Q: The target is a bacterial Gfo/Idh/MocA family oxidoreductase.

Target sequence: MKYGVFGAGRAGKIHARIVMDLGHEIVCIGDRREGASLKTKEVLSLNCDSYSSPAQMVSAHPEMEAAIIASHTKDHAHDALPFIKAQIPVYLEKPLTDDLRESFDFIENFGTDNNILQIGLQRRFDEALCYAKDLLDKGLIGEIREIRNILRDQYPPPPSYSSKGLIIDMGIHVADEAIWLTGEFPNSVWARVFEAKGYESPIDEGGNTAFVGFTTPSGIIGRLDLSRTHSSGYNNETYIIGTEGTIHVGRFAGYPGPIPVELWKSDGMLHELSKIFEMSYLEGDYPEFLPRFEKAFIQAHKHFVECVQNNKPFKVTQNDVLKAQVMVEAAHKSALDNAKIYQISYSDDLEEFREMCYGSNLLD

Starting minibinder sequence: MSKPKKLFAEVKEVLKEMIEEMDKDPQMTYEEFQKLLKKYEKKVLKLIKKYNASKKVAYEAMKFFREYANLYYSMKILPKQFKQ

Co-folded model of the target and the binder:
Amino acid sequence: MKYGVFGAGRAGKIHARIVMDLGHEIVCIGDRREGASLKTKEVLSLNCDSYSSPAQMVSAHPEMEAAIIASHTKDHAHDALPFIKAQIPVYLEKPLTDDLRESFDFIENFGTDNNILQIGLQRRFDEALCYAKDLLDKGLIGEIREIRNILRDQYPPPPSYSSKGLIIDMGIHVADEAIWLTGEFPNSVWARVFEAKGYESPIDEGGNTAFVGFTTPSGIIGRLDLSRTHSSGYNNETYIIGTEGTIHVGRFAGYPGPIPVELWKSDGMLHELSKIFEMSYLEGDYPEFLPRFEKAFIQAHKHFVECVQNNKPFKVTQNDVLKAQVMVEAAHKSALDNAKIYQISYSDDLEEFREMCYGSNLLD
Amino acid sequence: MSKPKKLFAEVKEVLKEMIEEMDKDPQMTYEEFQKLLKKYEKKVLKLIKKYNASKKVAYEAMKFFREYANLYYSMKILPKQFKQ
């Protein structure tokens, strides 16, 4: 398939490399920053044309069949629109936008079509989490009582790093995971953010450790654990406690470690249905999350190609990321307001969902 | 494939051989497992030397092998001994 890539930073390089390794062609690359496209073309050994805008890419390359958008989050809607108007399917990095109001406006402009925009929430494609979801769907732990989703980075971001805060920036991945695995949108959310001893976070982060609590309409009790302070390494774990058993995904084993999925019953581990998965072995310099999730990125791009070529709806779309954004916005506002419990709800009707967010004080 | 990627591919084959041996002896004690682990670690060391692996790559290959083997014993072998 013939791709354009807009956003030639770290994420754009990762996605471009993945689709190239899958046998696809990068016909053009773009970035508003002078020289960023040139650097990425050098790293990837590309000799394609480069541009400063999505509109230029669309105009110059009528052969383009798909686009990857990995630009700055504030520009996602602006950068995706020219491709979507040209009927070019888009793989868009999370979030939809930096701002929840803009995210609602973005979806209104495109409607609820599920075959033009896939969102980069790669956990939905992780083989260990997919296996856990399969165990859940088969009813192997009964009804879910509790879920705990853990995402911990080893290193603080550099001092120049800017974000909308720890919960928004990191939490969206595990918020999506929790909604996906439970099949429910939360009805209450609360959170605290802290500055752990011995670390300084960028001022925009608001802290380097967060606890998010939530409940769902069926009575599931949830927790997201987020930090940038895990001195023993990058950590991803999920606990799902049901009426008939427990699923544990991952364990801290360090890089390059195994990724177990354990199914526990009252008399011990059900070893026949427990599995061990593997991280990717990577060479060179890479972000700390990539060994754990490279296979998930690969599967996400395989799915994108399958859906584009067969005119099938994408598995992860704008509505999925919007739900995760609302959940983390509620948690973020709770943290700023002394852990005030936010009541939230979901509707498939976009206008109704927006009105619910106004009623919950999540939109200005 | 690069030399480190070739090393990891062969280390995975050594791991598969060890796993097959463990599967044939589901009543293997922890002491017997430790002895088997040392036997197969010698094979991994030979592969590390064969590829002239750097200190970093050698550490990562051996760590991968040890952690997977120990996890397999605890998840796939040991539980069978308590469910008879």

A: All structures and effects on binding discussed here are computed predictions, not measurements.

Q: What does S74E do in the binder's third helix?

A: The modelled interface improves, and this variant becomes the current lead. Ser74 has no lasting contact with the target, whereas Glu74 forms a salt bridge with target Arg251. The longer, negatively charged side chain probably helps by reaching a positive charge that serine cannot pair with.

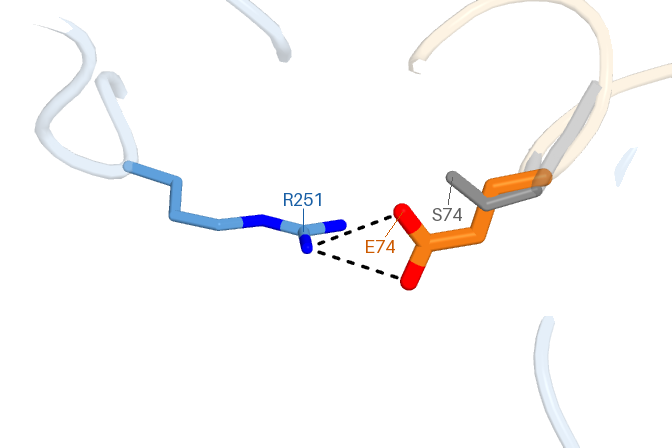
S74E is shown with target Arg251, with the old side chain in gray, the new one in orange and the target in blue. These views use one predicted model apiece and draw its polar contacts as dashes; a bond that most other predictions lack is treated as absent in the text.

Q: How about S2D near the N-terminus, with F64L and Y68F in helix 3?

A: The modelled interaction gets much weaker, so none is kept. Asp2 loses serine's hydrogen bond to target Glu283, and Leu64 loses phenylalanine's contact with target Glu278. Phe68 lacks tyrosine's hydroxyl but still lies against target Ile276 and Glu278, and adds Pro258. The lost contacts are plausible causes, though the mutations cannot be judged separately.

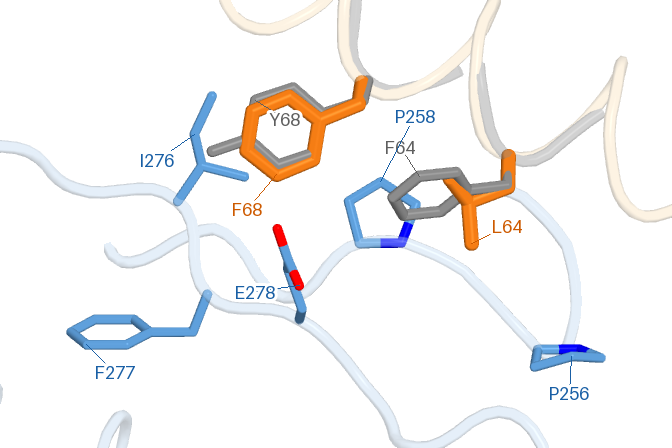
Y68F and F64L appear with target Pro256, Pro258, Ile276, Phe277 and Glu278.

Q: What happens with A61N and K80L, both in helix 3?

A: Together they improve the modelled interface and join Glu74 in the current lead. Asn61 just grazes target Tyr281, where alanine has no stable contact, and Leu80 rests against target His271 as lysine does. Binder Phe64 and Tyr68 also gain contacts with target Pro256 and Pro258, respectively. Leucine may suit the face of the histidine ring, but either mutation could account for the gain.

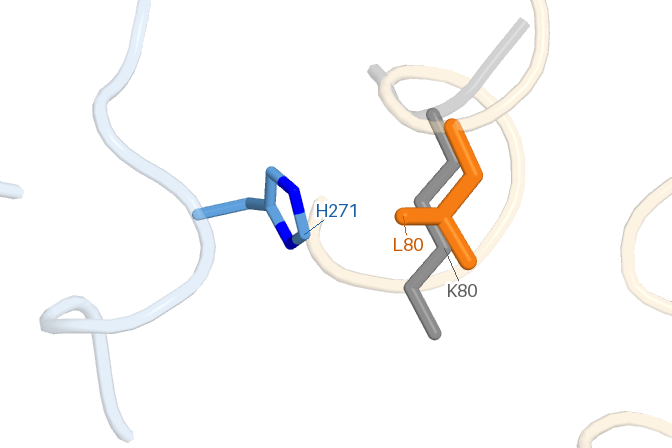
K80L is shown beside target His271.

Q: And K12E in helix 1, combined with Y68W in helix 3?

A: The modelled interface deteriorates sharply, and the current lead stands. Binder Lys12 forms a salt bridge with target Glu278, while Glu12 puts two negative charges close together. Trp68 keeps tyrosine's partners and adds target Phe277, but binder Phe64 loses touch with Glu278. Charge repulsion is a likely contributor, although the bulkier tryptophan may also carry a cost.

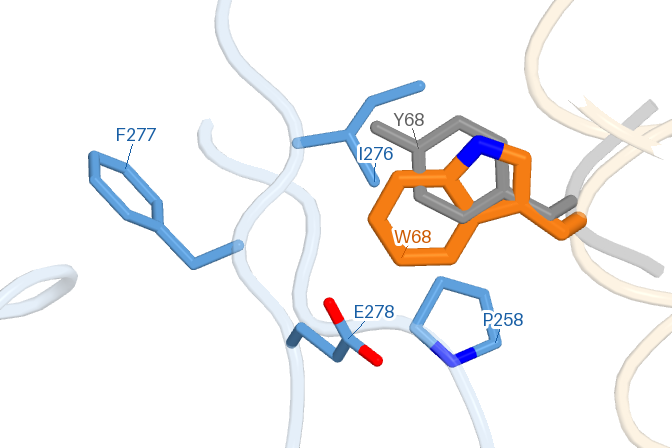
Y68W appears with target Pro258, Ile276, Phe277 and Glu278.

Q: What does F64I do by itself?

A: It weakens the modelled interaction, so Phe64 stays. Isoleucine still meets target Pro256 but trades Glu278 for Tyr281. Meanwhile, binder Glu60 loses contact with target Tyr255, and binder Tyr68 with target Pro258. A flat aromatic ring seems to fit this part of helix 3 better than a shorter, branched side chain.

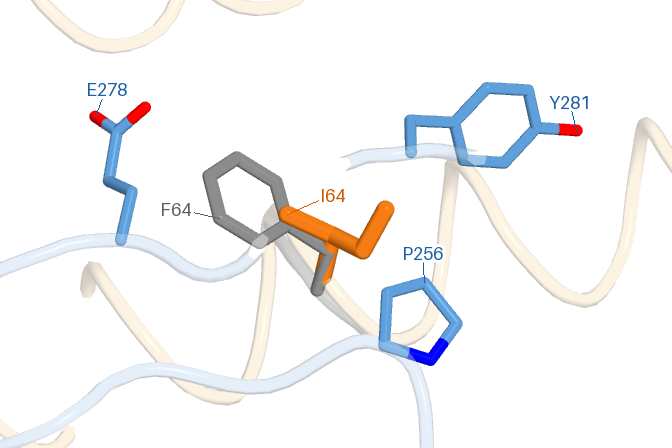
F64I is drawn with target Pro256, Glu278 and Tyr281.

Q: How do P4E, K5E and F8H fare in helix 1?

A: With these, the modelled interface deteriorates, and the variant is dropped. Pro4 sits against target Glu283 and Lys5 only brushes it; both new glutamates bring negative charge close to that acidic residue. His8 preserves phenylalanine's contact with target Tyr281. Repulsion is the simplest explanation, though no mutation is isolated here.

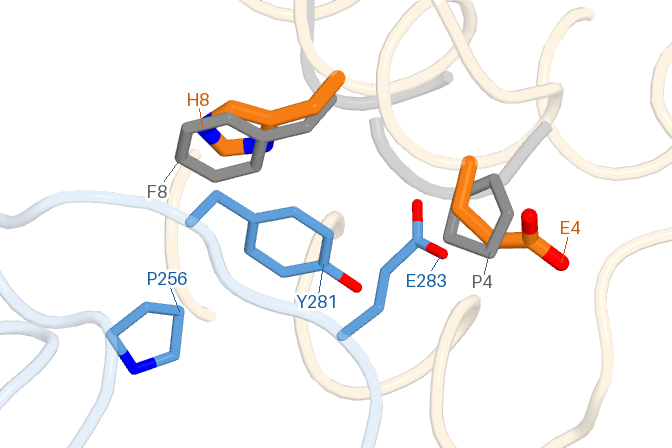
P4E and F8H are shown with target Pro256, Tyr281 and Glu283.

Q: What about K63S in helix 3?

A: The modelled interaction is essentially unchanged, and the current lead keeps Lys63. That lysine hydrogen-bonds to the backbone of target Ala253 and lies along Gly254 and Tyr255, while serine holds none of these contacts. They appear dispensable, or are perhaps offset by a new contact between binder Phe8 and target Pro256.

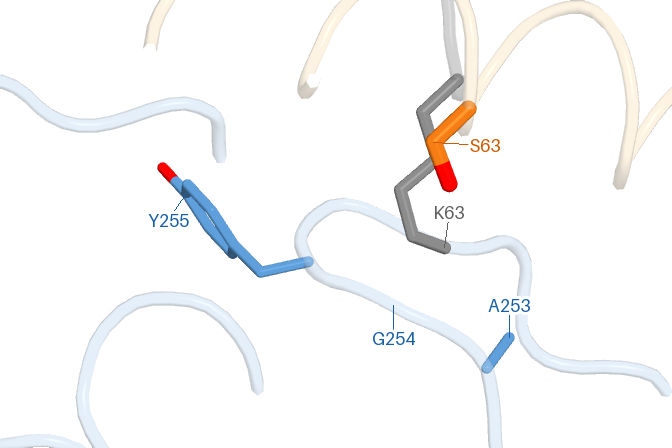
K63S appears with target Ala253, Gly254 and Tyr255.

Q: What if F8H comes with E67D and K76Q in helix 3?

A: The modelled interaction gets stronger, and all three enter the current lead. His8 retains the contact with target Tyr281, and Asp67 the one with target Pro258. Gln76, like lysine, hydrogen-bonds to the backbone of target His271 and Ser274, but also nestles against His271. Binder Asn61 now forms a hydrogen bond to Tyr281.

These gains may outweigh the contacts that binder Phe64 and Tyr68 lose with the target prolines, but no single mutation can take the credit. His8 is evidently tolerated here, which points toward the glutamates as the trouble in the earlier helix 1 variant.

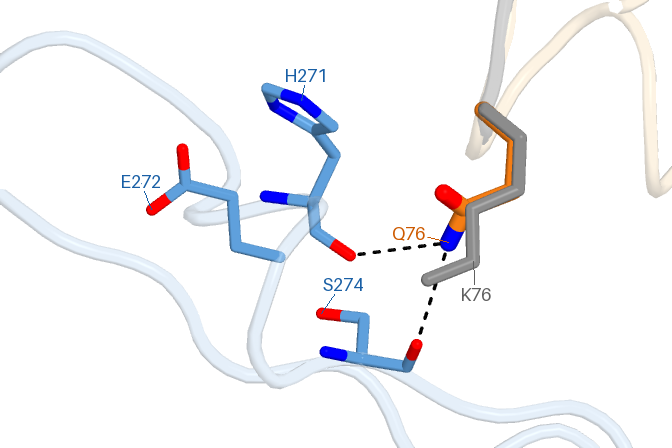
K76Q is shown with target His271, Glu272 and Ser274.

Q: What is the effect of N61V?

A: The modelled interface deteriorates, so Asn61 remains. Valine's nonpolar side chain cannot make the hydrogen bond to target Tyr281 and finds no other stable contact. Neighbouring binder Glu60 also loses target Tyr255. This suggests that the amide is useful, although valine's branched shape may also sit poorly in the helix.

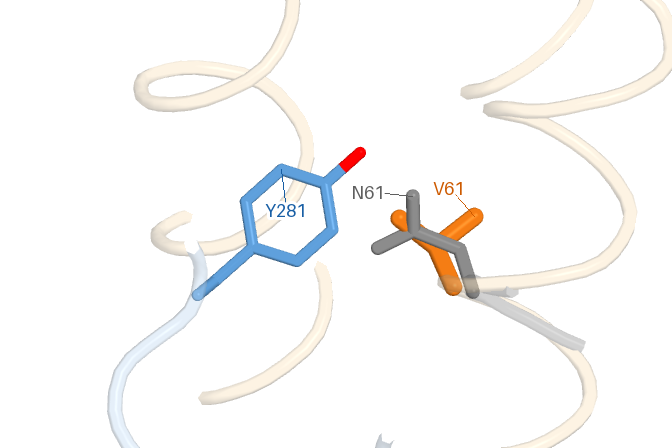
N61V is drawn beside target Tyr281.

Q: And Q84K, at the binder's C-terminus?

A: There is no real change in the modelled interface, and the mutation is not carried forward. Neither glutamine nor lysine engages the target consistently from this tail, which probably explains why the added charge matters so little.

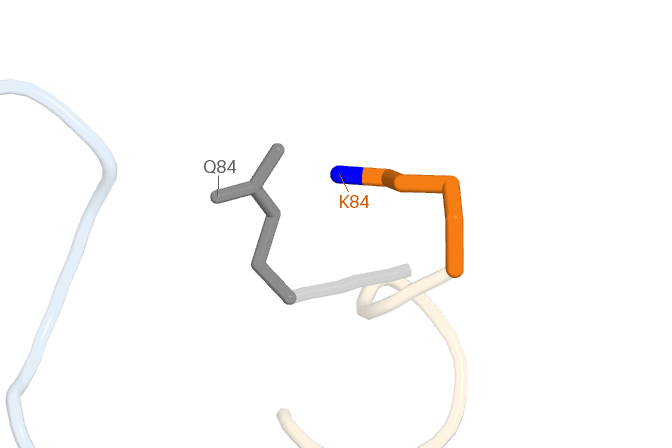
Q84K is shown with the old binder laid onto the new pose and no target residue close enough to draw.

Q: How does Q76Y turn out?

A: A weaker modelled interaction results, and Gln76 is retained. Tyrosine touches target His271 and Ile276 and keeps the hydrogen bond to the Ser274 backbone, but loses the one to the His271 backbone. Binder Met75 also parts from target Glu262. The extra aromatic surface apparently fails to repay those losses.

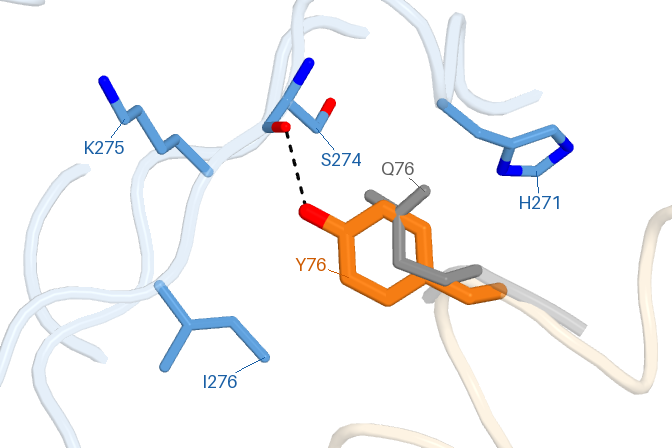
Q76Y appears with target His271, Ser274, Lys275 and Ile276.

Q: What about P4D in helix 1, with D67L and P79T in helix 3?

A: The modelled interface deteriorates greatly, leaving the current lead in place. Asp4 brings a negative charge near target Glu283. Leu67 meets target Pro258 as aspartate does, while Thr79 contacts target Met269 in place of proline's partner, His271. Binder Asn61 loses its hydrogen bond to target Tyr281, and binder Lys63 its contact with target Tyr255. Repulsion at position 4 would fit the earlier P4E variant, but any of the three mutations may contribute.

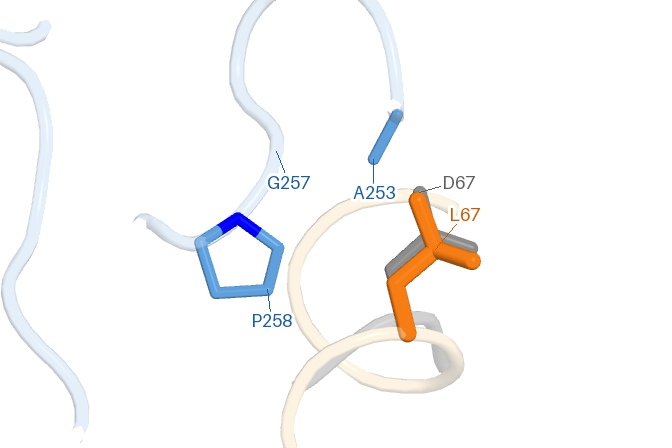
D67L is shown with target Ala253, Gly257 and Pro258.

Q: What does N70R do in helix 3?

A: The modelled interaction stays about the same, so Asn70 is kept. Although this helix supplies most of the interface, neither side chain makes a persistent target contact from this position. Arginine's extra reach and charge seem to go unused.

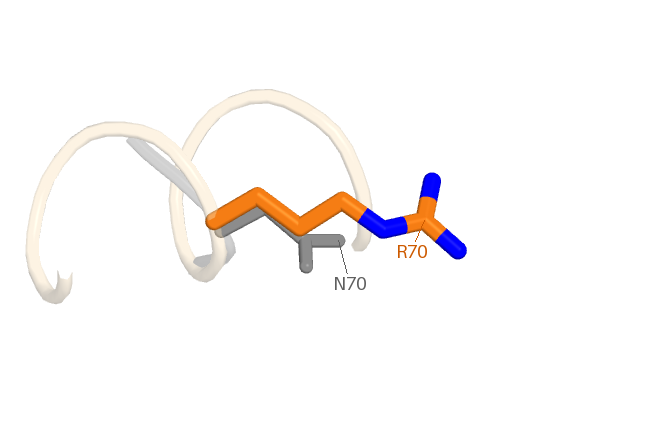
N70R is shown with no target residue near enough to draw.

Q: Which design is best overall?

A: It is the one carrying F8H, A61N, E67D, S74E, K76Q and K80L. Its modelled interface is greatly improved over the start and is predicted with confidence.

Final sequence: MSKPKKLHAEVKEVLKEMIEEMDKDPQMTYEEFQKLLKKYEKKVLKLIKKYNASKKVAYENMKFFRDYANLYYEMQILPLQFKQ

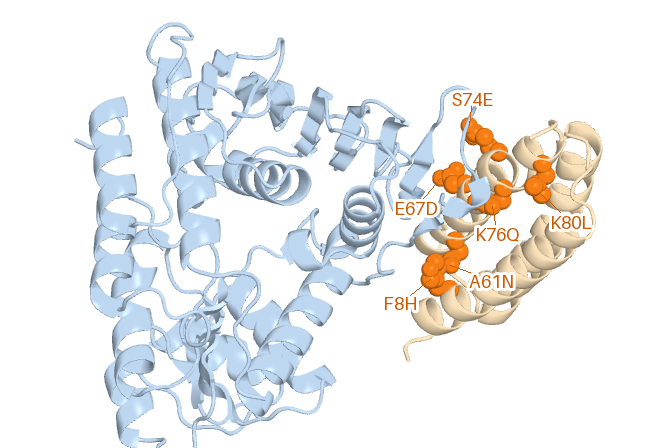
The whole final complex has the target in pale blue and the binder in pale orange, with side chains that differ from the start as orange spheres.

Q: What does this target want from a binder?

A: The predictions favor complementary charges: binder Glu74 opposite target Arg251, the only gain traced to a single mutation, and probably binder Lys12 opposite target Glu278. They also favor hydrogen-bonding amides, with binder Asn61 reaching target Tyr281 and binder Gln76 reaching the backbone of target His271 and Ser274.

Helix 3 supplies most of the nonpolar contact. Binder Phe64 is preferred to isoleucine, and binder Tyr68, Leu71, Tyr72 and Met75 gather around target Ile276, though the last three are never varied. Binder Pro79 and Leu80 lie against target His271, while binder His8 and Glu60 meet target Tyr281.

The predictions argue against valine at binder position 61 and tyrosine at 76. Less directly, because the evidence comes from combined mutations, they disfavor acidic side chains at binder positions 2, 4 and 5, near target Glu283, and at 12, near target Glu278. Binder positions 63, 70 and 84 tolerate the mutations tried, with little predicted effect on binding.